The starting design is a nanobody against a MafI family immunity protein from Chloroflexota. It rests on the target's helices and a neighbouring loop, using all three CDRs and part of its framework.

Target: MILTRQTVSDKLLEYLNQHITLADLVDWAENTFVDGVLEPDEDVDLLNDILGYLAAADTAQFPLTWDVCADFLDKLGVKVQVVAVRQAS

Starting nanobody: QVQLQESGGGLVQAGGSLRLSCAASGYTNYVIDMGWYRQAPGKEREFVAAIFGSGRTNYADSVKGRFTISRDNAKNTVYLQMNSLKPEDTAVYYCAALKVLRGGKETYWGQGTQVTVSS

A model of the two together, with the target as the first chain:
């Protein structure tokens, strides 16, 4: 699989949108860290740092909090804004 | 196989400082973070601090503001600067490295170095 900033941001957004679980995200990150092939002009240090953190996100020492997710998305070129919509009664 | 060698432990008076070192060798590819844990007699091993390859750090609440973790990538070495030491910091300090493997993760441990803080 060819890895880009978008590949990583898309997967993180799948997690944040509740389409996959934390366990799914961690498993994906572990396998991608070992097997992934970065696009030649990507920032290797940035992508490896984020993938490594996601691979460890099921441990107590590096929790995957909203602040961390927002920081990663920003560094990947994604601005996020929380929008809440009141459900109709 | 990752091998970890701690150094820098010892006896120090309360309020004093120590600096621990942990040198990593062996097959260190896919090590994603290194850090320090500690274990006092009769207690479970607890997290102290960790640093990722890019420099991101995390600390246990009990040591924030007093301990600083850092790394020298050229030497494959991680340091723990411990300031304002308290008797409660007395423990064996273990270096740990987390390595990603296909389908999981594995933690490697050093032998530990004793830190004793006297009042």
């Amino acid at each position: 699989m060819i890895l880009t900033r978008q590949t990583v941001s898309d997967k993180l957004l799948e997690y944040l949108n509740q389409h996959i679980t934390l366990a799914d995200l961690v498993d994906w990150a572990e396998n991608t860290f070992v097997d992934g092939v970065l696009e030649p002009d990507e920032d290797v240090d940035l992508l490896n740092d984020i993938l490594g953190y996601l691979a460890a996100a099921d441990t107590a020492q590096f929790p995957l909090t909203w602040d961390v997710c927002a920081d990663f998305l920003d560094k990947l070129g994604v601005k996020v804004q929380v929008v809440a919509v009141r459900q109709a009664s | 196989q990752v091998q970890l060698q701690e150094s820098g432990g010892g006896l120090v008076q309360a309020g004093g400082s120590l600096r621990l070192s942990c040198a990593a060798s062996g097959y260190t590819n896919y090590v994603i973070d290194m850090g320090w844990y500690r274990q006092a007699p009769g207690k479970e091993r607890e997290f102290v601090a960790a640093i990722f390859g890019s420099g991101r750090t995390n600390y246990a609440d009990s040591v924030k503001g007093r301990f600083t973790i850092s790394r020298d990538n050229a030497k494959n070495t991680v340091y723990l600067q411990m300031n304002s030491l308290k008797p409660e910091d007395t423990a064996v300090y273990y270096c740990a490295a987390l390595k990603v493997l296909r389908g999981g993760k594995e933690t490697y441990w050093g032998q530990g170095t004793q830190v004793t803080v006297s009042s």

The structures and outcomes here are all computed predictions, untested by experiment. Residues are numbered sequentially along each chain, not by an antibody scheme.

CDR1 lies against the target's Phe33, while CDR2 covers its Tyr53 and Phe62. CDR3 reaches toward the target's acidic Glu30, Asp35 and Asp58. Each round edits the parent, meaning the best design so far.

## Round 1: Val100→Phe

With Val100→Phe, predicted binding goes down. In CDR3, valine sits against the target's Glu30 and Phe33. The ring keeps Phe33 and reaches target Gly52, Ala55 and Ala56, but the binder's Lys105 loses its packing on Glu30 and those alanines. The larger side chain seems to crowd out a useful neighbour, and valine stays.

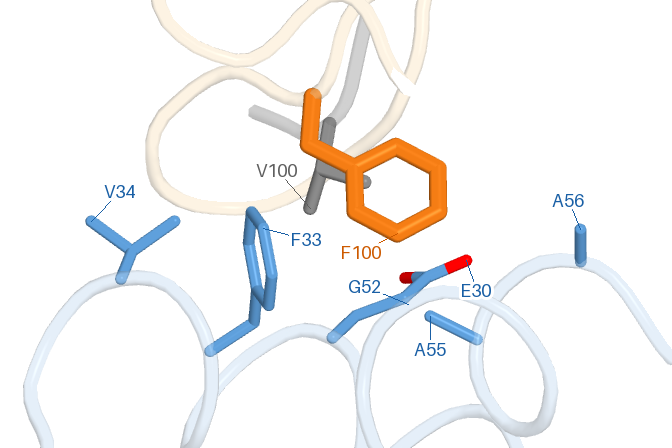
Val100→Phe beside target Glu30, Phe33 and Ala55, with the old side chain gray, the new one orange and target residues blue. Dashes in these pictures mark polar contacts in a single prediction; the text counts only contacts that most of the models share.

## Round 2: Ser54→Asp

Should Ser54→Asp be adopted, the target is predicted to be held more tightly. This CDR2 serine hydrogen-bonds to the target's Asp49; aspartate stays in contact but loses the bond. Neighbouring acids would normally repel, so the contacts don't explain the gain. Asp54 joins the parent.

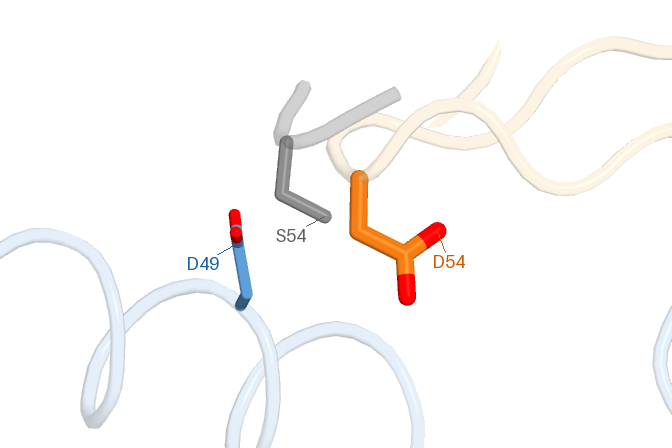
Ser54→Asp next to the target's Asp49.

## Round 3: Asp33→Asn

Asp33→Asn is worth a look because it hardly moves predicted binding. Acid and amide have similar shapes, and both lean from CDR1 onto the target's Phe62, suggesting that charge matters little here. The parent keeps Asp33.

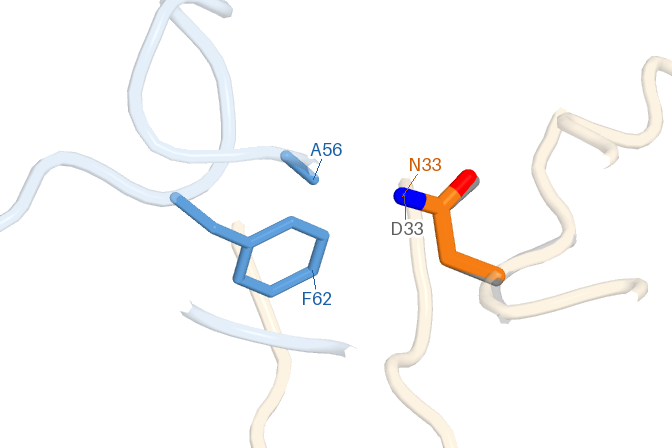
Asp33→Asn with target Ala56 and Phe62.

## Round 4: Tyr30→Ser and Gly53→His

With Tyr30→Ser and Gly53→His together, modelled binding stays put. In CDR1, serine keeps tyrosine's contact with target Phe33 but gives up Val34, while histidine in CDR2 settles against target Asp49, which glycine only grazes. CDR3 packing also shifts. Gains and losses may cancel, and neither edit is kept.

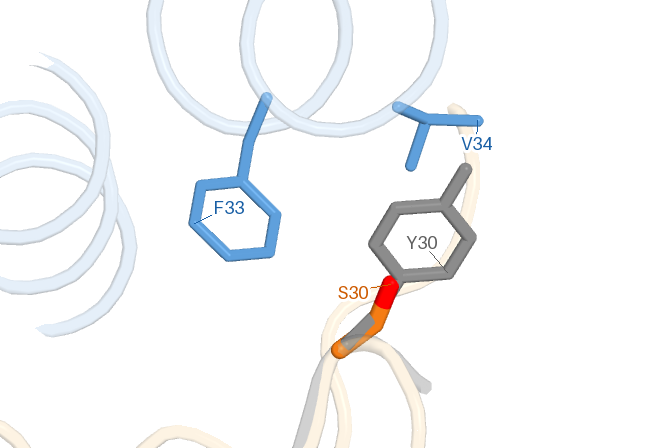
Tyr30→Ser beside target Phe33 and Val34.

## Round 5: Lys105→Ala

Make the edit Lys105→Ala, and the expected hold on the target becomes far weaker. This CDR3 lysine forms salt bridges with target Glu30 and Asp58, hydrogen-bonds to the backbone of Ala55, and lies along Ala55 and Ala56. Alanine has neither the charge nor the reach, which probably explains why the variant has no reliable bound structure. Lys105 stays.

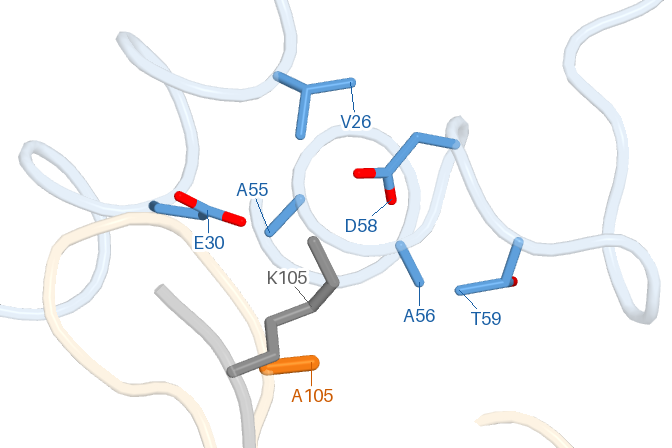
Lys105→Ala laid onto the parent's pose, near target Glu30, Ala55 and Asp58.

## Round 6: Asn58→Ser

Asn58→Ser leaves computed binding about where it is. Like asparagine, serine at this CDR2 position hydrogen-bonds to the backbone of target Gln61 and touches Gln61 and Phe62. The smaller polar group appears to do the same job. The parent is unchanged.

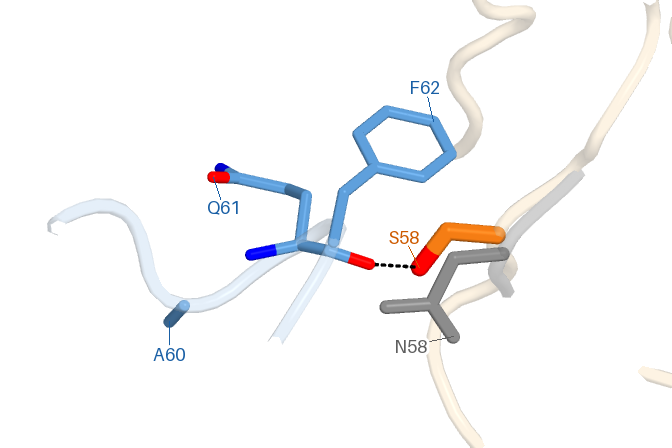
Asn58→Ser by target Ala60, Gln61 and Phe62.

## Round 7: Leu98→Ile

What happens with Leu98→Ile is that predicted binding falls. This CDR3 leucine only brushes target Ala56 and Thr59, and isoleucine only brushes target Gln61. Such faint contacts explain little, though branching nearer the backbone might disturb the loop. Leucine is retained.

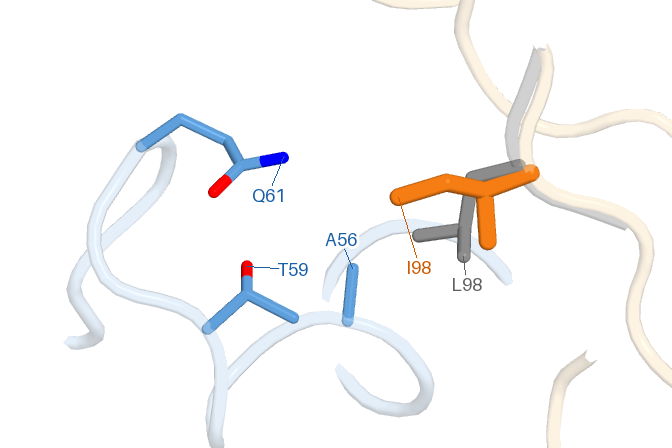
Leu98→Ile with target Ala56, Thr59 and Gln61.

## Round 8: Thr57→Ile and Arg102→Met

Should Thr57→Ile and Arg102→Met be adopted, the predicted grip is far weaker. Thr57 in CDR2 scarcely reaches target Phe62, whereas Arg102 in CDR3 forms a salt bridge with target Asp35. The variant cannot be placed with confidence. Losing that charge pair is a plausible cause, but neither edit is tried alone. Both are dropped.

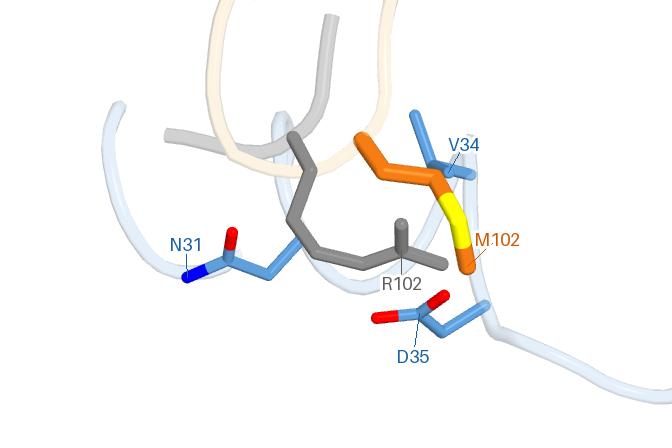
Arg102→Met overlaid on the parent's pose, near target Asn31, Val34 and Asp35.

## Round 9: Val100→Tyr

Val100→Tyr is worth a look because it severely impairs predicted binding. Valine fits against the target's Glu30 and Phe33, but tyrosine yields no trustworthy complex to inspect. As with phenylalanine, bulk is a likely problem, here with a hydroxyl to accommodate as well. The parent stands.

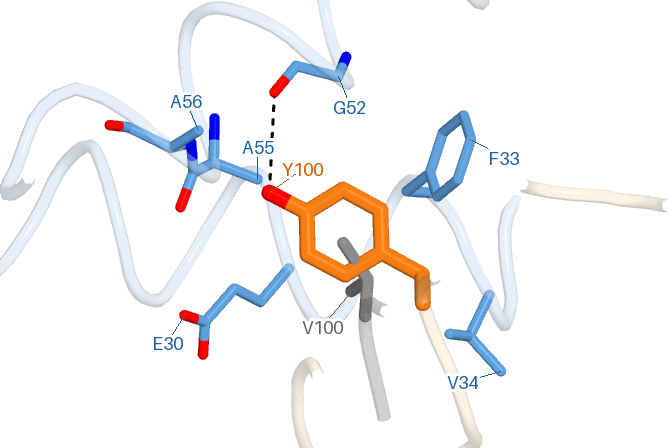
Val100→Tyr among target Glu30, Phe33, Gly52 and Ala56.

## Round 10: Val100→Arg

With Val100→Arg, computed binding drops steeply. The target's nearby Glu30 might seem a natural partner for arginine, yet no dependable pose emerges. Taken with the aromatic variants, this suggests that the space beside target Phe33 suits a compact, nonpolar side chain. Valine remains.

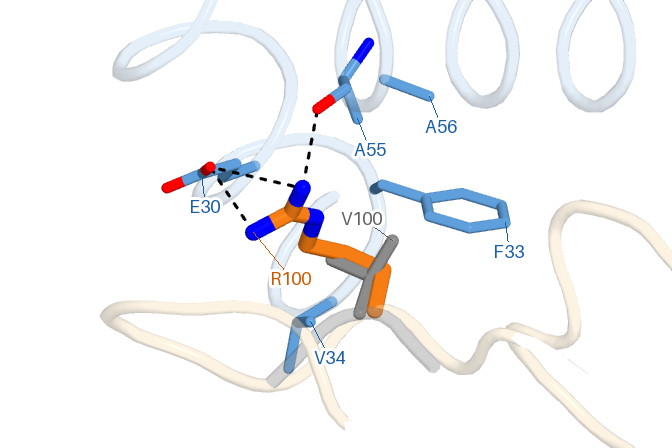
Val100→Arg near target Glu30, Phe33 and Val34.

## Round 11: Phe52→Met

Adopt Phe52→Met, and the target is expected to be held more tightly. Methionine in CDR2 keeps the ring's contacts with target Tyr53 and Phe62 but lets go of target Gly52. Meanwhile the binder's Ile32 gains target Ala55, and its Arg56 gains target Val68. A flexible chain may let these neighbours settle closer. Met52 is carried forward.

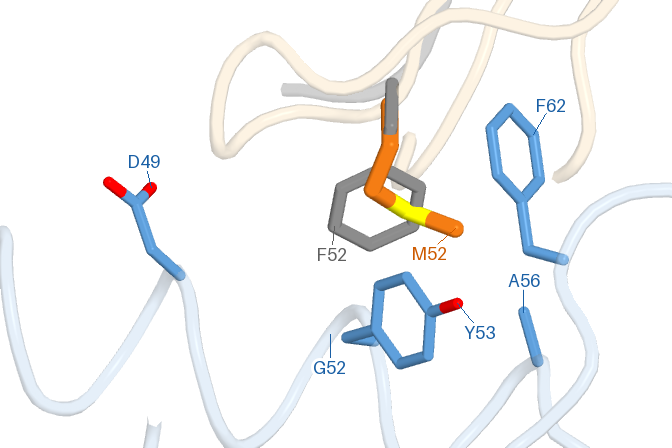
Phe52→Met against target Gly52, Tyr53 and Phe62.

## Round 12: Arg56→Asn

Arg56→Asn greatly weakens modelled binding. This CDR2 arginine lies against the target's Tyr53 and Val68 and ends in a salt bridge with its Asp71. Short, neutral asparagine probably supplies neither the packing nor the pairing, and the variant finds no convincing placement. Arg56 stays.

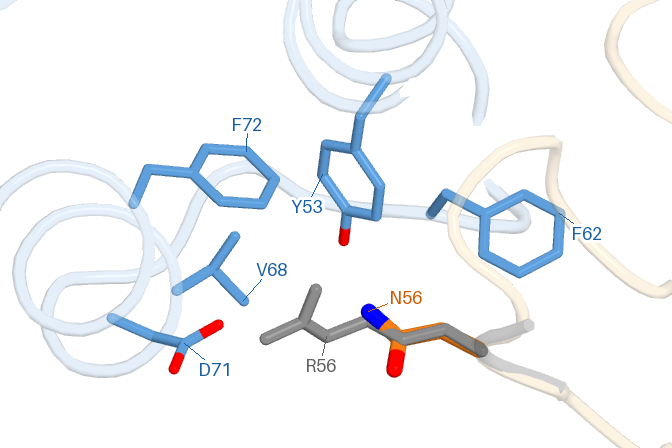
Arg56→Asn laid onto the parent's pose, with target Tyr53, Val68 and Asp71.

## Round 13: Arg56→Leu

With Arg56→Leu, predicted binding goes down. Leucine touches target Tyr53 and Phe62 but loses Val68 and the Asp71 salt bridge. The binder's Asp54 also sits close to the like-charged target Asp49, and its Ile32 leaves target Gly52. The setback is smaller than with asparagine, suggesting that hydrophobic packing replaces part of arginine's role. The edit is discarded.

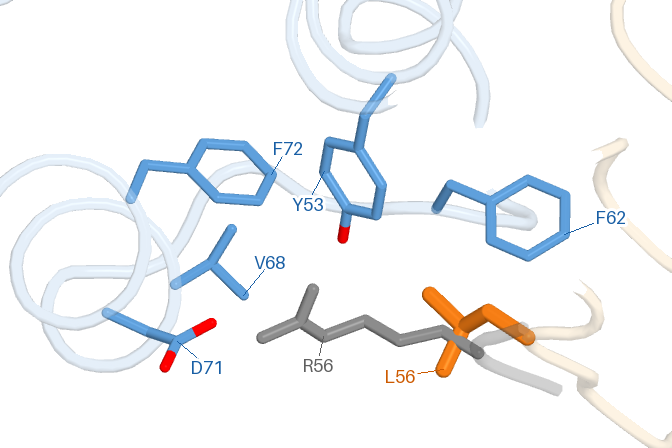
Arg56→Leu with target Tyr53, Phe62 and Asp71.

## Round 14: Asp54→Glu and Leu101→Trp

Should Asp54→Glu and Leu101→Trp be adopted, the modelled hold loosens. Glutamate keeps target Asp49 and extends to target Tyr53, while the binder's Arg56 loses target Val68. In CDR3, tryptophan merely skims target Glu30 and Val34, much as leucine skims Val34. Either edit could be responsible, and neither is kept.

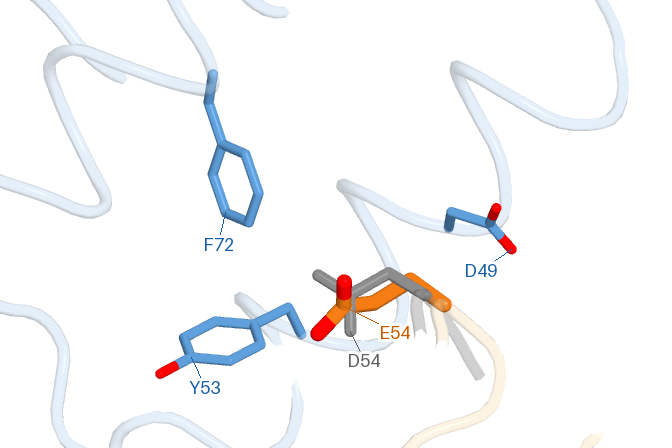
Asp54→Glu beside target Asp49, Tyr53 and Phe72.

## Round 15: Met52→Phe and Arg56→Ile

The pairing of Met52→Phe and Arg56→Ile is worth a look because it sharply reduces predicted binding. Phenylalanine regains target Gly52, and isoleucine touches target Tyr53 and Phe62 but forfeits Val68 and Asp71. The binder's Ile32 and Asn58 also lose some packing. Both edits plausibly contribute, since one undoes an earlier gain and the other removes a salt bridge. The parent stands.

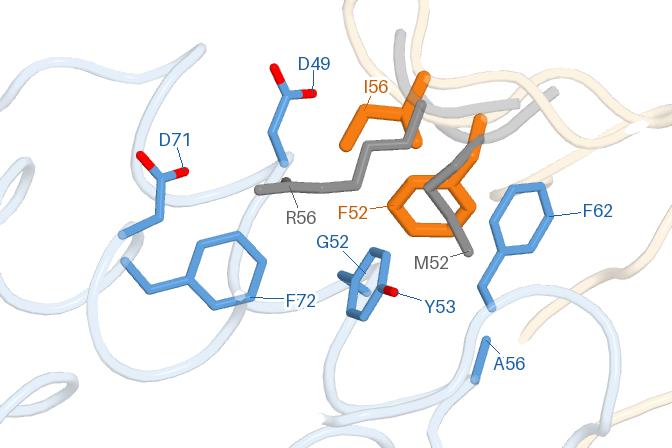
Met52→Phe and Arg56→Ile around target Gly52, Tyr53, Phe62 and Asp71.

## Round 16: Ile32→Val and Asn58→Ser

What happens with Ile32→Val and Asn58→Ser is that predicted binding goes up. In CDR1, valine keeps target Phe33 and Gly52 while releasing Ala55 and Ala56. Serine preserves the backbone hydrogen bond to target Gln61, and both it and the binder's Arg56 pick up target Phe62.

Smaller side chains may allow a closer fit. Serine alone is neutral in round 6, which hints at a role for valine, but that parent is different, so the credit belongs to the pair. Both are carried forward.

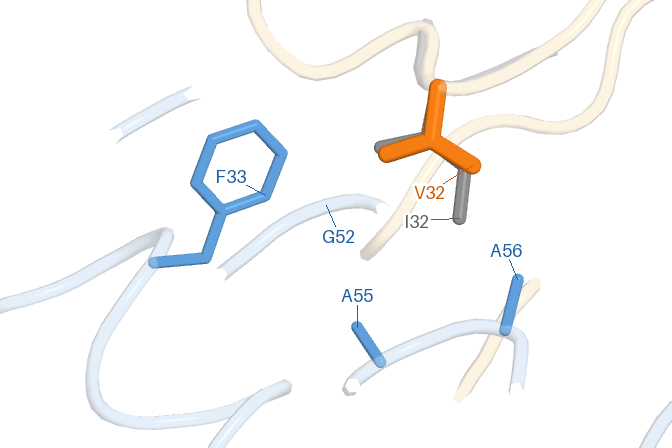
Ile32→Val with target Phe33, Gly52, Ala55 and Ala56.

## Round 17: Asp33→Ala and Leu101→Val

Adopt Asp33→Ala and Leu101→Val, and the target is expected to be held about equally tightly. The binder's position 33 and Arg56 both lose target Phe62, while its Met52 gains target Ala56. Valine, like leucine, hardly meets target Val34. Both edited positions look peripheral, and the parent is unchanged.

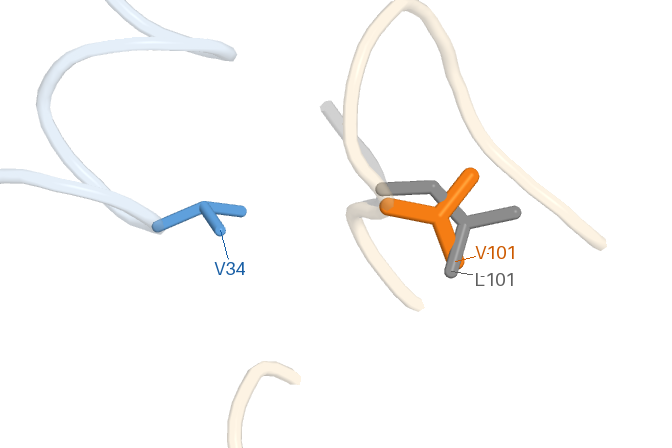
Leu101→Val near the target's Val34.

## Round 18: Met52→Ala

Met52→Ala makes little difference to computed binding. Alanine keeps target Phe62 but loses Tyr53, and the binder's framework Lys75 gains a salt bridge with target Asp49, which may compensate. Methionine's advantage over phenylalanine may therefore owe more to removing the ring than to its own packing. Met52 stays.

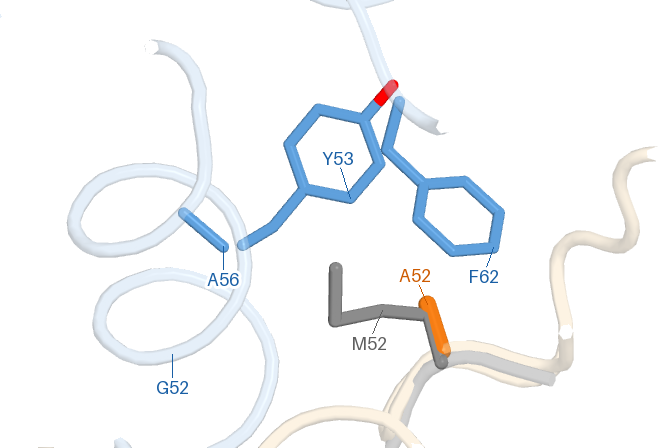
Met52→Ala beside target Tyr53 and Phe62.

## Round 19: Leu101→Phe and Lys105→Trp

With Leu101→Phe and Lys105→Trp, predicted binding falls a long way, leaving no credible pose. Leu101 has only glancing contacts, whereas Lys105 pairs with target Glu30 and Asp58, as tryptophan cannot. Round 5 makes the missing lysine the likelier cause, though phenylalanine may contribute. Neither edit is kept.

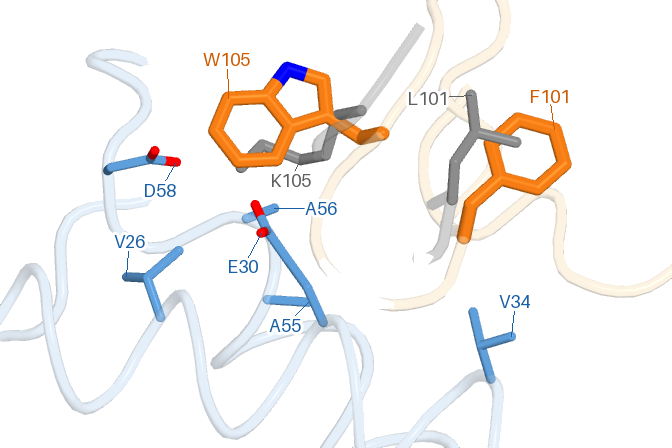
Leu101→Phe and Lys105→Trp overlaid on the parent's pose, near target Glu30, Val34 and Asp58.

## The final design

The best design comes from round 16 and carries Ile32→Val, Phe52→Met, Ser54→Asp and Asn58→Ser. It is predicted to bind far better than the start, with a confidently modelled interface.

Final nanobody: QVQLQESGGGLVQAGGSLRLSCAASGYTNYVVDMGWYRQAPGKEREFVAAIMGDGRTSYADSVKGRFTISRDNAKNTVYLQMNSLKPEDTAVYYCAALKVLRGGKETYWGQGTQVTVSS

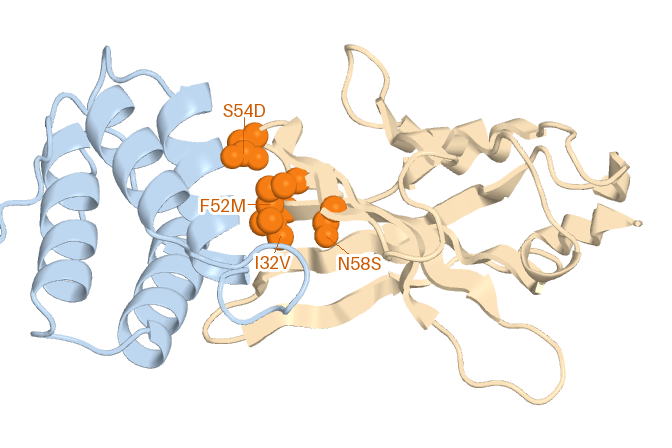
The final complex, with the target pale blue, the binder pale orange and side chains that differ from the start as orange spheres.

## What this target wants

The predictions favor long, positive side chains facing the target's acids: Lys105 for target Glu30 and Asp58, Arg56 for target Asp71 and, less certainly, Arg102 for target Asp35. Lys105 and Arg56 also pack against the surface, so reach probably matters alongside charge.

Around the target's Phe33, Tyr53 and Phe62, they favor modest size in the binder: valine at 100, methionine or alanine over phenylalanine at 52, and Val32 together with Ser58, which hydrogen-bonds to the target's loop. Asp54 and Leu98 are preferred for reasons the contacts leave unclear, while binder position 33 is tolerant.

The edits to avoid, by these predictions, are those that put a bulky residue at binder position 100 or strip the positive charge from 56 or 105.